The starting design was an antibody Fv set against a bacterial HTH ArsR-type domain-containing protein. Its heavy chain loops lay across the target's strands and an adjoining loop and helix, while its light chain met a neighbouring helix. All structures were computed, and each change in binding reflects a model's assessment of the predicted interface, not a measurement.

Target sequence: MQTPSTVSNLIAAGFHALSDPLRINILELLRQQELCVCDLCDALSVSQSKLSFHLKTLKDARLVNSRQEGRWIYYGLNIPQFSVLEQYLADYRQHSLISPVRSCCD

Starting design: VH: EVQLVQSGAEVKKPGASVKVSCKASGYTLTRHIMHWVRQAPGQGLEWIGGIGHGHFPTKYRRKFQGRVTMTADTSTSTVYMELSSLRSEDTAVYYCTRFQRIKSRGNGDYWGQGTLVTVSS VL: DVQVTQSPSSLSASVGDRVTITCRSSQSVQLGFNLDLLSWYLHKPGKAPQLLIYGASNRASGVPDRFSGSGSGTDFTLTISSLQPEDFATYYCLQNKDPPFTFGQGTKVEIK

Co-folded model of the target and the binder:
Amino acid sequence: MQTPSTVSNLIAAGFHALSDPLRINILELLRQQELCVCDLCDALSVSQSKLSFHLKTLKDARLVNSRQEGRWIYYGLNIPQFSVLEQYLADYRQHSLISPVRSCCD
Amino acid sequence: EVQLVQSGAEVKKPGASVKVSCKASGYTLTRHIMHWVRQAPGQGLEWIGGIGHGHFPTKYRRKFQGRVTMTADTSTSTVYMELSSLRSEDTAVYYCTRFQRIKSRGNGDYWGQGTLVTVSS
Amino acid sequence: DVQVTQSPSSLSASVGDRVTITCRSSQSVQLGFNLDLLSWYLHKPGKAPQLLIYGASNRASGVPDRFSGSGSGTDFTLTISSLQPEDFATYYCLQNKDPPFTFGQGTKVEIK
Repeated sequence: MQTPSTVSNLIAAGFHALSDPLRINILELLRQQELCVCDLCDALSVSQSKLSFHLKTLKDARLVNSRQEGRWIYYGLNIPQFSVLEQYLADYRQHSLISPVRSCCD
Repeated sequence: EVQLVQSGAEVKKPGASVKVSCKASGYTLTRHIMHWVRQAPGQGLEWIGGIGHGHFPTKYRRKFQGRVTMTADTSTSTVYMELSSLRSEDTAVYYCTRFQRIKSRGNGDYWGQGTLVTVSS
Repeated sequence: DVQVTQSPSSLSASVGDRVTITCRSSQSVQLGFNLDLLSWYLHKPGKAPQLLIYGASNRASGVPDRFSGSGSGTDFTLTISSLQPEDFATYYCLQNKDPPFTFGQGTKVEIK
């Protein structure tokens, strides 16, 4: 059984996460490599506390994953979730999802 | 420290294939995209492609699509670039490289020493 | 594909001269906001290319202060404020925002 509020919440979290210039820059840096918090702080010239807030927002939206390697935690893109958001937008464009009514109600 | 060490020079005839190796040390191979760049005599630098791992896609420049294959052996930390159907125009020095795109700790720009491939008829 | 054009193709200069090289891309190389993925390389025969500038304006580790990069979007400049004997080389810009990555045609800086 699908829980509509859970799916709607994840979609909304995704677009909220994508609505910020700093979070866009984080995602773009992760397109070619996994990076730790220190790498991202250096590249974006922001404090670790500010960056940690944005990484949490991205992780809660499932746009990034983290993994531990040695003593470092690395972030990378969660590609499947980008496909989910892409498909959501594509559904608005898809006219073939609208079919003629064959009978009234039912 | 990071080092990229390439295989030695090769002499090939037209129509043959060449496979150049690039052994990486000092970092985890699968965390970064390895790129290949060449320079033919009297020409500029030319990007050939980059091999990704996991969700990072492998990409090739269109002119090499169908002739180039990039592979990796993570157990030996070695990347390979194979170029088939060689032509005289493929005579060049081939480099493996890990580009630095951003300011980050321990993420410098690294190049192999280059491998001369000569294709002569 | 993004085409990248350098100007000039060659120049002659003396030690101590100020040298300016330009690079223009056919499409914006700006990633997200305020992050331009345009690099500058120095290349000498028999050696691997050496990174000078990444992200349009960031000097790579160990690169002297006389090298600086500027520009955004599609128009970029490498400046050498006081040319030194070791700076006679061929310079390349690189867009590494989107594959296929593309180098400029190169600018050869020669001794006058």

Numbering is sequential along each chain. Antibody residues are marked heavy or light, and all others belong to the target. The loop residue Gln32 sat amid heavy Ile33, Phe56 and Arg101 and light Phe101. Each variant was made from, and compared with, the best design so far, called the reference.

## Heavy R31K

Heavy Arg31, in CDR-H1, formed a salt bridge with Glu69 and rested on Tyr74, close to the like charge of Arg67. With lysine there, predicted affinity fell. The model could not place this variant reliably, so no contacts explain the loss, but keeping the positive charge was evidently not enough.

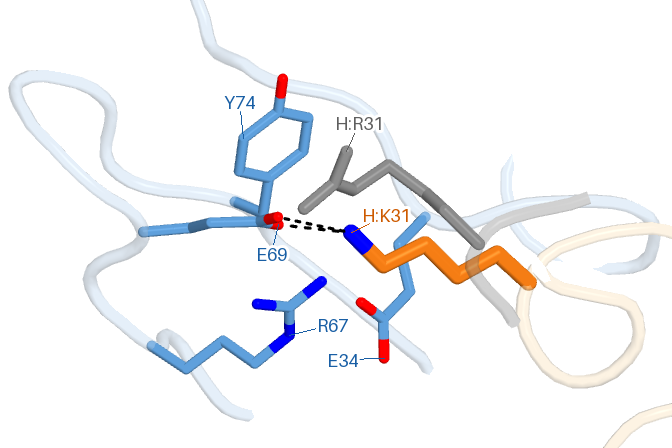
Heavy R31K, with the old side chain in gray, the new one in orange, and target Glu34, Arg67, Glu69 and Tyr74 in blue. The close-ups each come from a single predicted structure, whose polar contacts are dashed; the text goes by what most predictions agree on, which may be fewer bonds.

## Light L31N

Light Leu31, in CDR-L1, lay against Glu28 on the target helix. The asparagine variant was a poorer predicted binder. It yielded no dependable pose, leaving only the inference that a polar amide suited this surface less than a nonpolar group of similar size.

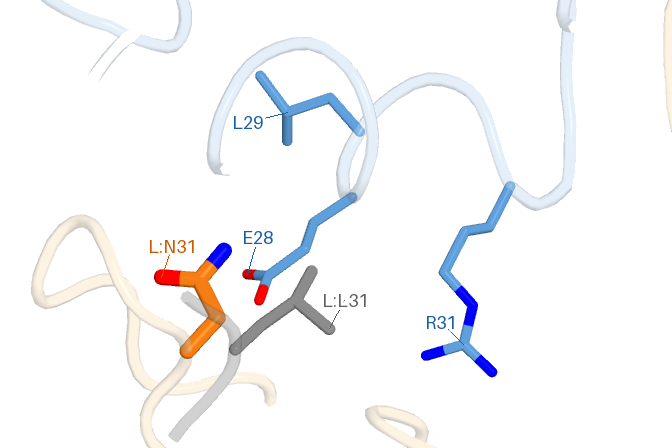
Light L31N beside target Glu28, Leu29 and Arg31.

## Heavy R101V

Valine replaced heavy Arg101, a CDR-H3 residue that hydrogen-bonded to Gln32. Predicted affinity hardly moved. Valine only grazed Gln32, which suggested that the hydrogen bond had contributed little.

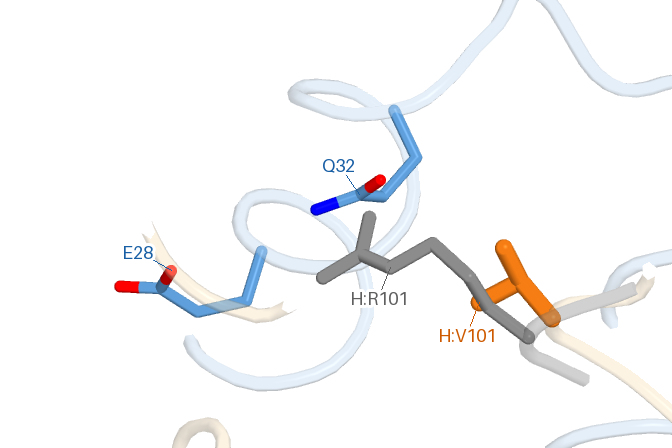
Heavy R101V near target Glu28 and Gln32.

## Heavy G106D/light G32I

Two glycines were replaced together: heavy Gly106 had no consistent target contact, and light Gly32 brushed Ile24, Asn25 and Glu28. The variant was predicted to bind far more tightly and became the reference.

Light Ile32 settled against Asn25 and Leu29, whereas heavy Asp106 only just reached Tyr74. The pose shifted, bringing heavy Arg105 onto Cys36 and parting heavy Ile102 from Ala43 and light Leu35 from Leu29. Added nonpolar contact with the helix was a plausible cause, as was reduced loop flexibility, but neither edit was tested alone.

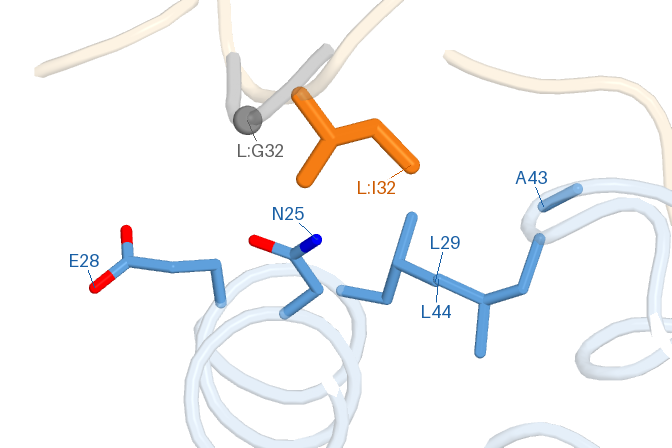
Light G32I, with the old binder laid onto the new pose, near target Asn25, Glu28, Leu29, Ala43 and Leu44.

## Heavy F56S/R105W

Heavy Phe56, in CDR-H2, covered Arg31, Gln32 and Gln33. Heavy Arg105 lay along Cys36, Cys38 and Trp72, near the positive Arg71, with its backbone bonded to Asp39. Together, serine and tryptophan were predicted to impair binding.

Heavy Ser56 kept only a faint touch on Arg31. Heavy Trp105 retained the backbone bond but moved onto Tyr74, and CDR-H1 lost hydrogen bonds to Glu34 and Glu69. Either edit could have cost useful packing, and their effects were not separated.

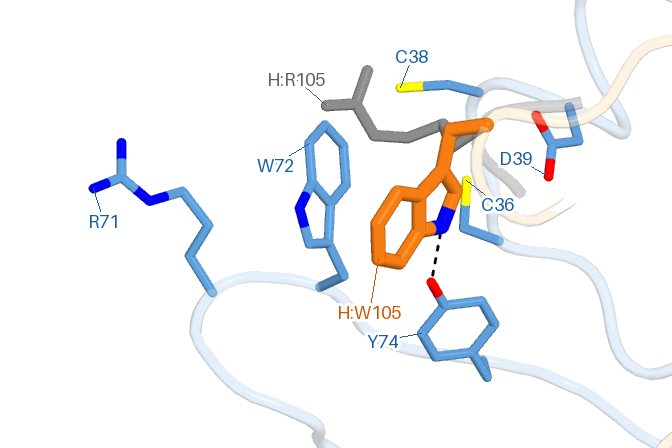
Heavy R105W among target Cys36, Cys38, Asp39, Arg71, Trp72 and Tyr74.

## Heavy S104L

Heavy Ser104, which sat against Asp39, was changed to leucine. By the model, the variant was about as likely to bind as the reference. Leucine reached Gln33 as well as Asp39, but a nonpolar group probably gained little from these polar partners.

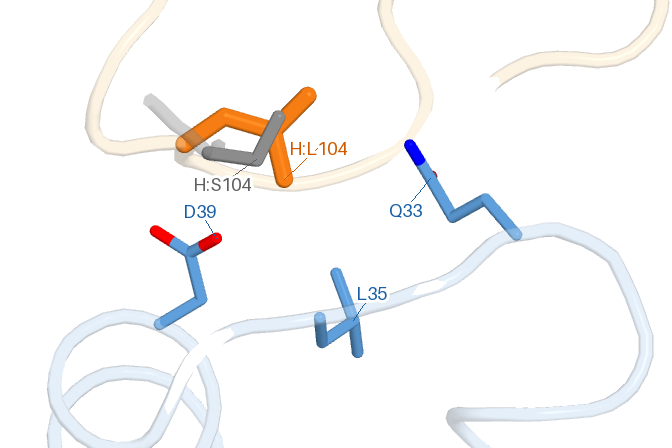
Heavy S104L with target Gln33, Leu35 and Asp39.

## Light D98Q

In this reference, light Asp98 of CDR-L3 made only glancing contact with Arg31 and Gln32. Glutamine left predicted affinity essentially unchanged. It held no lasting contact with the target, so the acidic side chain appeared dispensable here.

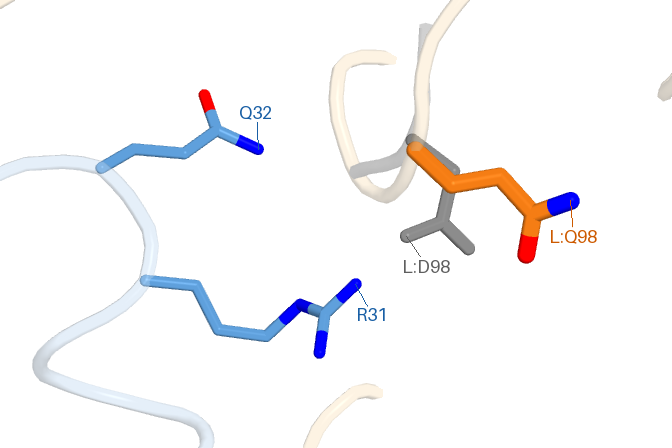
Light D98Q near target Arg31 and Gln32.

## Heavy R31N

Heavy Arg31 now lay against Glu34 and shared a backbone hydrogen bond with it, alongside its contacts with Glu69 and Tyr74. With asparagine, the design was predicted to bind more weakly. Heavy Asn31 hydrogen-bonded to Arg67 and Glu69 but gave up the salt bridge and the contacts with Glu34 and Tyr74. The small amide's bonds apparently did not repay those losses.

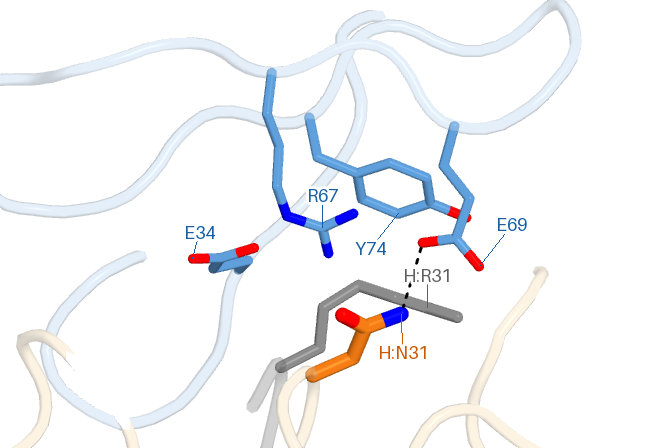
Heavy R31N facing target Glu34, Arg67, Glu69 and Tyr74.

## Heavy H55Y

Heavy His55 leaned on Glu34 and hydrogen-bonded both to it and to the backbone of Leu77. Tyrosine made neither a better nor a poorer predicted binder. Its larger ring met Glu34, Gly76, Leu77 and Ile79, and it bonded to the backbone of Leu30, seemingly an even trade.

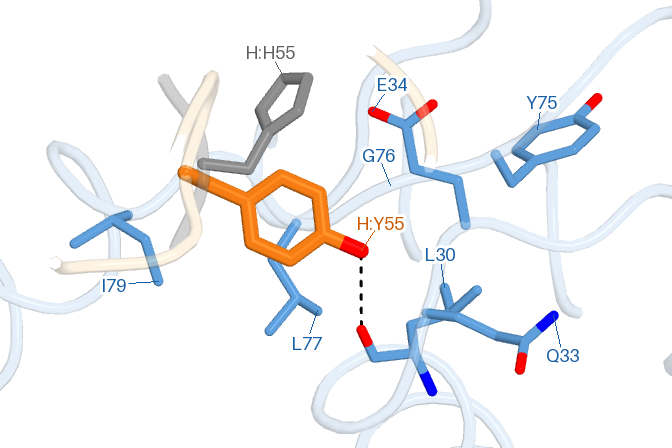
Heavy H55Y among target Leu30, Glu34, Gly76, Leu77 and Ile79.

## Heavy H55N/R105K

These edits replaced heavy His55, bonded to Glu34 and Leu77, and heavy Arg105, stretched over Cys36, Cys38 and Trp72. Predicted affinity stayed level. Heavy Asn55 kept the bond to the Leu77 backbone, while heavy Lys105 kept Cys36, Trp72 and its backbone bond to Asp39. Preserving these contacts may explain why the pair was tolerated.

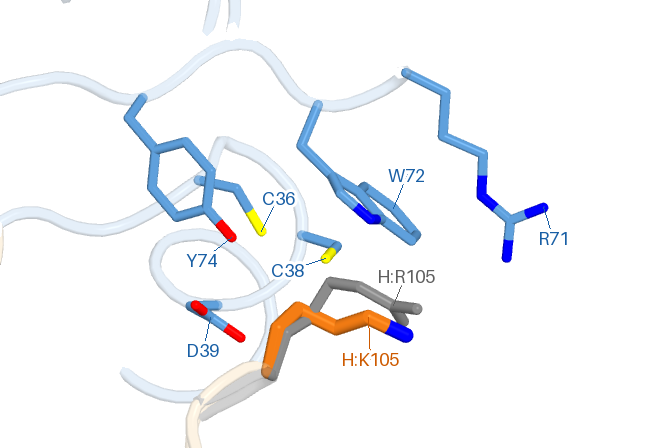
Heavy R105K beside target Cys36, Cys38, Asp39, Arg71, Trp72 and Tyr74.

## Light F33P

Light Phe33 had touched Pro21, Ile24 and Asn25 at the start, but had no stable partner in the current reference. Proline was predicted to improve binding, and the edit was carried forward. Light Pro33 merely skimmed Asn25, too little to explain the gain. Because proline restricts the backbone, it may have steadied CDR-L1 next to light Ile32.

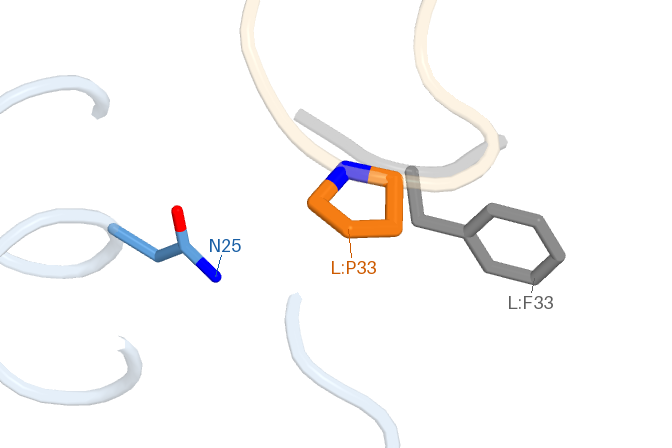
Light F33P next to target Asn25.

## Light F101L

Leucine replaced light Phe101, whose ring flanked Gln32. The variant was predicted to bind about as tightly as the reference. Leucine fell short of the target, and heavy Ile102 lost touch with Gln33, so neither contact seemed essential.

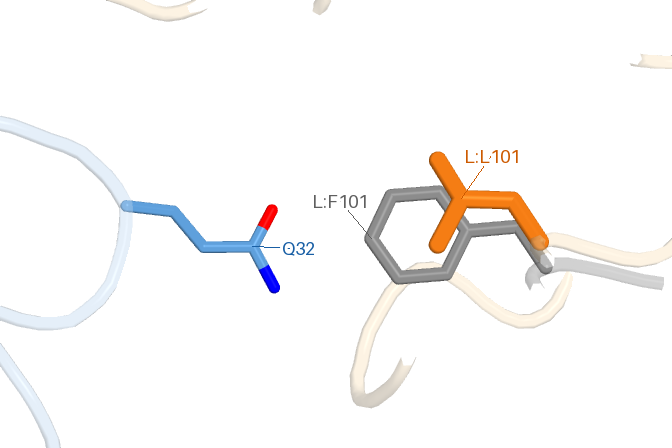
Light F101L near target Gln32.

## Heavy I33W/light K97R

Both old residues met Gln32, heavy Ile33 by packing and light Lys97 through a backbone hydrogen bond. The pair of edits had no clear effect on predicted affinity. Heavy Trp33 stayed on Gln32 and bonded to the backbone of Arg31, while light Arg97 grazed Glu28. CDR-H2 exchanged contacts at Gln32, Gln33 and Glu34 for others at Leu77, Ile79 and Pro80, and the gains and losses may have cancelled.

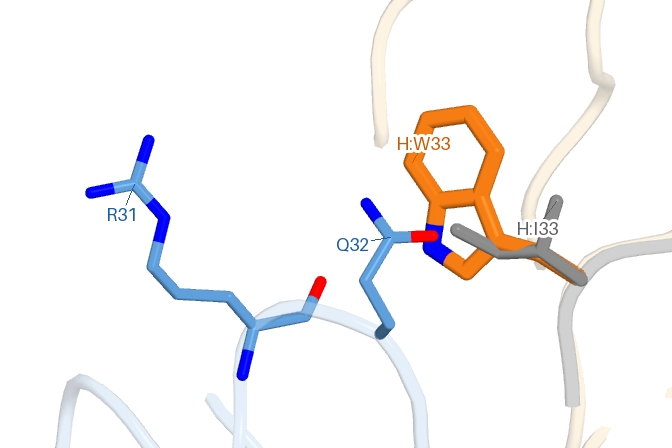
Heavy I33W with target Arg31 and Gln32.

## Heavy I102V

Heavy Ile102, resting on Gln33 and Leu35, was shortened by one carbon. The model found binding no more or less likely. Valine made only light contact with Leu29, Gln33 and Leu35, and some packing was lost elsewhere. New hydrogen bonds from CDR-H3 to Gln32, Asp39 and Tyr74 perhaps compensated.

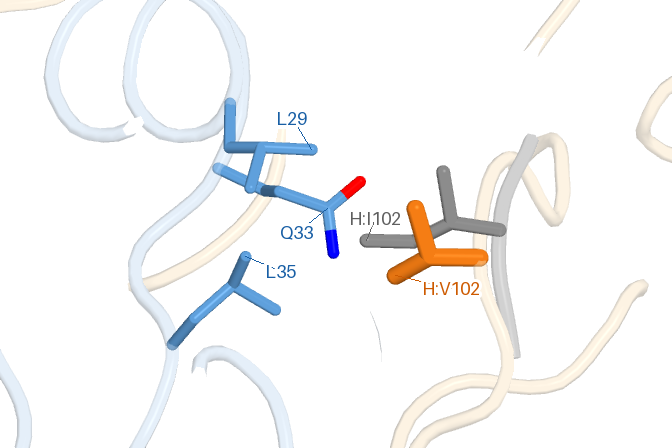
Heavy I102V beside target Leu29, Gln33 and Leu35.

## Heavy R31H

In this reference, heavy Arg31 engaged Glu34, Glu69 and Tyr74 while pressing against the like-charged Arg67. Predicted affinity rose with histidine, and the variant became the reference.

Heavy His31 lay against Arg67 and hydrogen-bonded to it, although the salt bridge and several other contacts disappeared. A mostly neutral ring plausibly eased repulsion while still offering a surface for packing. Lysine had kept the charge and asparagine had lacked the packing, which fits this reading, though both were tried on earlier references.

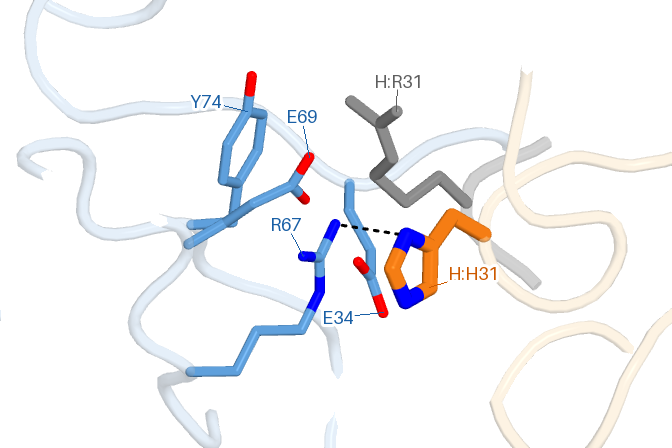
Heavy R31H facing target Glu34, Arg67, Glu69 and Tyr74.

## Heavy R101N

Heavy Arg101, by now lying against Gln32 without a hydrogen bond, was changed to asparagine. The result was a comparable predicted binder. Heavy Asn101 bonded to Gln32, while heavy Ile33 lost contact with that residue. As with valine, the position appeared tolerant.

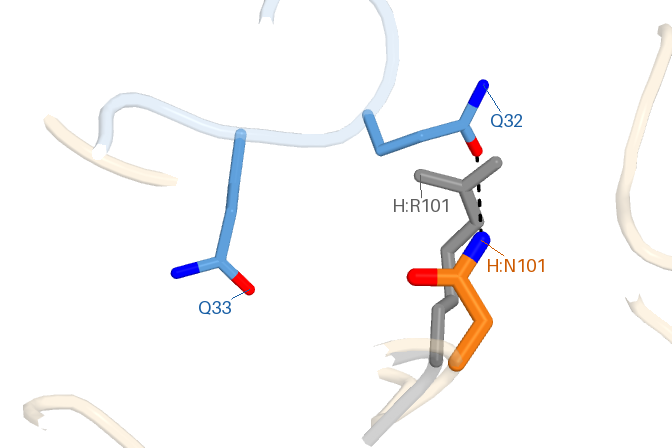
Heavy R101N near target Gln32 and Gln33.

## Light L31F

Phenylalanine replaced light Leu31, which sat against Glu28 and Leu29. Predicted affinity fell sharply. The ring touched the same two residues, but contacts rearranged elsewhere. Some formed, while heavy His55 lost its bond to Glu34, heavy Ile102 left Gln33, and light Asp98 lost a salt bridge it had made with Arg31 in this reference. The bulkier ring may have disturbed the wider fit. Taken with the asparagine variant, this suggested that both size and nonpolar character mattered.

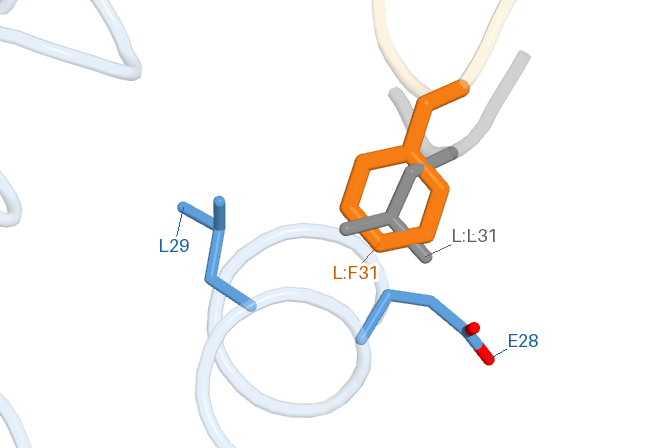
Light L31F against target Glu28 and Leu29.

## The final design

The best design carried heavy R31H/G106D and light G32I/F33P. It was a far better predicted binder than the start, and its interface was modelled with confidence.

Final design: VH: EVQLVQSGAEVKKPGASVKVSCKASGYTLTHHIMHWVRQAPGQGLEWIGGIGHGHFPTKYRRKFQGRVTMTADTSTSTVYMELSSLRSEDTAVYYCTRFQRIKSRDNGDYWGQGTLVTVSS VL: DVQVTQSPSSLSASVGDRVTITCRSSQSVQLIPNLDLLSWYLHKPGKAPQLLIYGASNRASGVPDRFSGSGSGTDFTLTISSLQPEDFATYYCLQNKDPPFTFGQGTKVEIK

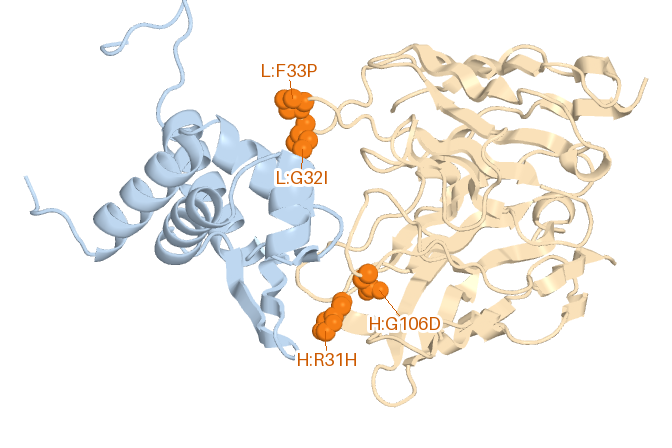
The whole final complex, with the target in pale blue, the binder in pale orange, and side chains that differ from the start as orange spheres.

On the target helix bearing Asn25, Glu28 and Leu29, the predictions favored aliphatic side chains backed by proline: light Leu31, Ile32 and Pro33. The isoleucine's gain was seen only together with heavy Asp106. Opposite Arg67, they favored histidine at heavy 31, able to pack and hydrogen-bond with little charge.

Heavy Phe56 covered the stretch from Arg31 to Glu34, and a long side chain at heavy 105, arginine or lysine, lay on Cys36 and Trp72. The edits tried at heavy 33, 55, 101, 102 and 104 and light 97, 98 and 101 made little predicted difference, and none was kept. The changes to avoid, by the model, were asparagine and especially phenylalanine at light 31, lysine or asparagine at heavy 31, and serine at heavy 56 combined with tryptophan at heavy 105.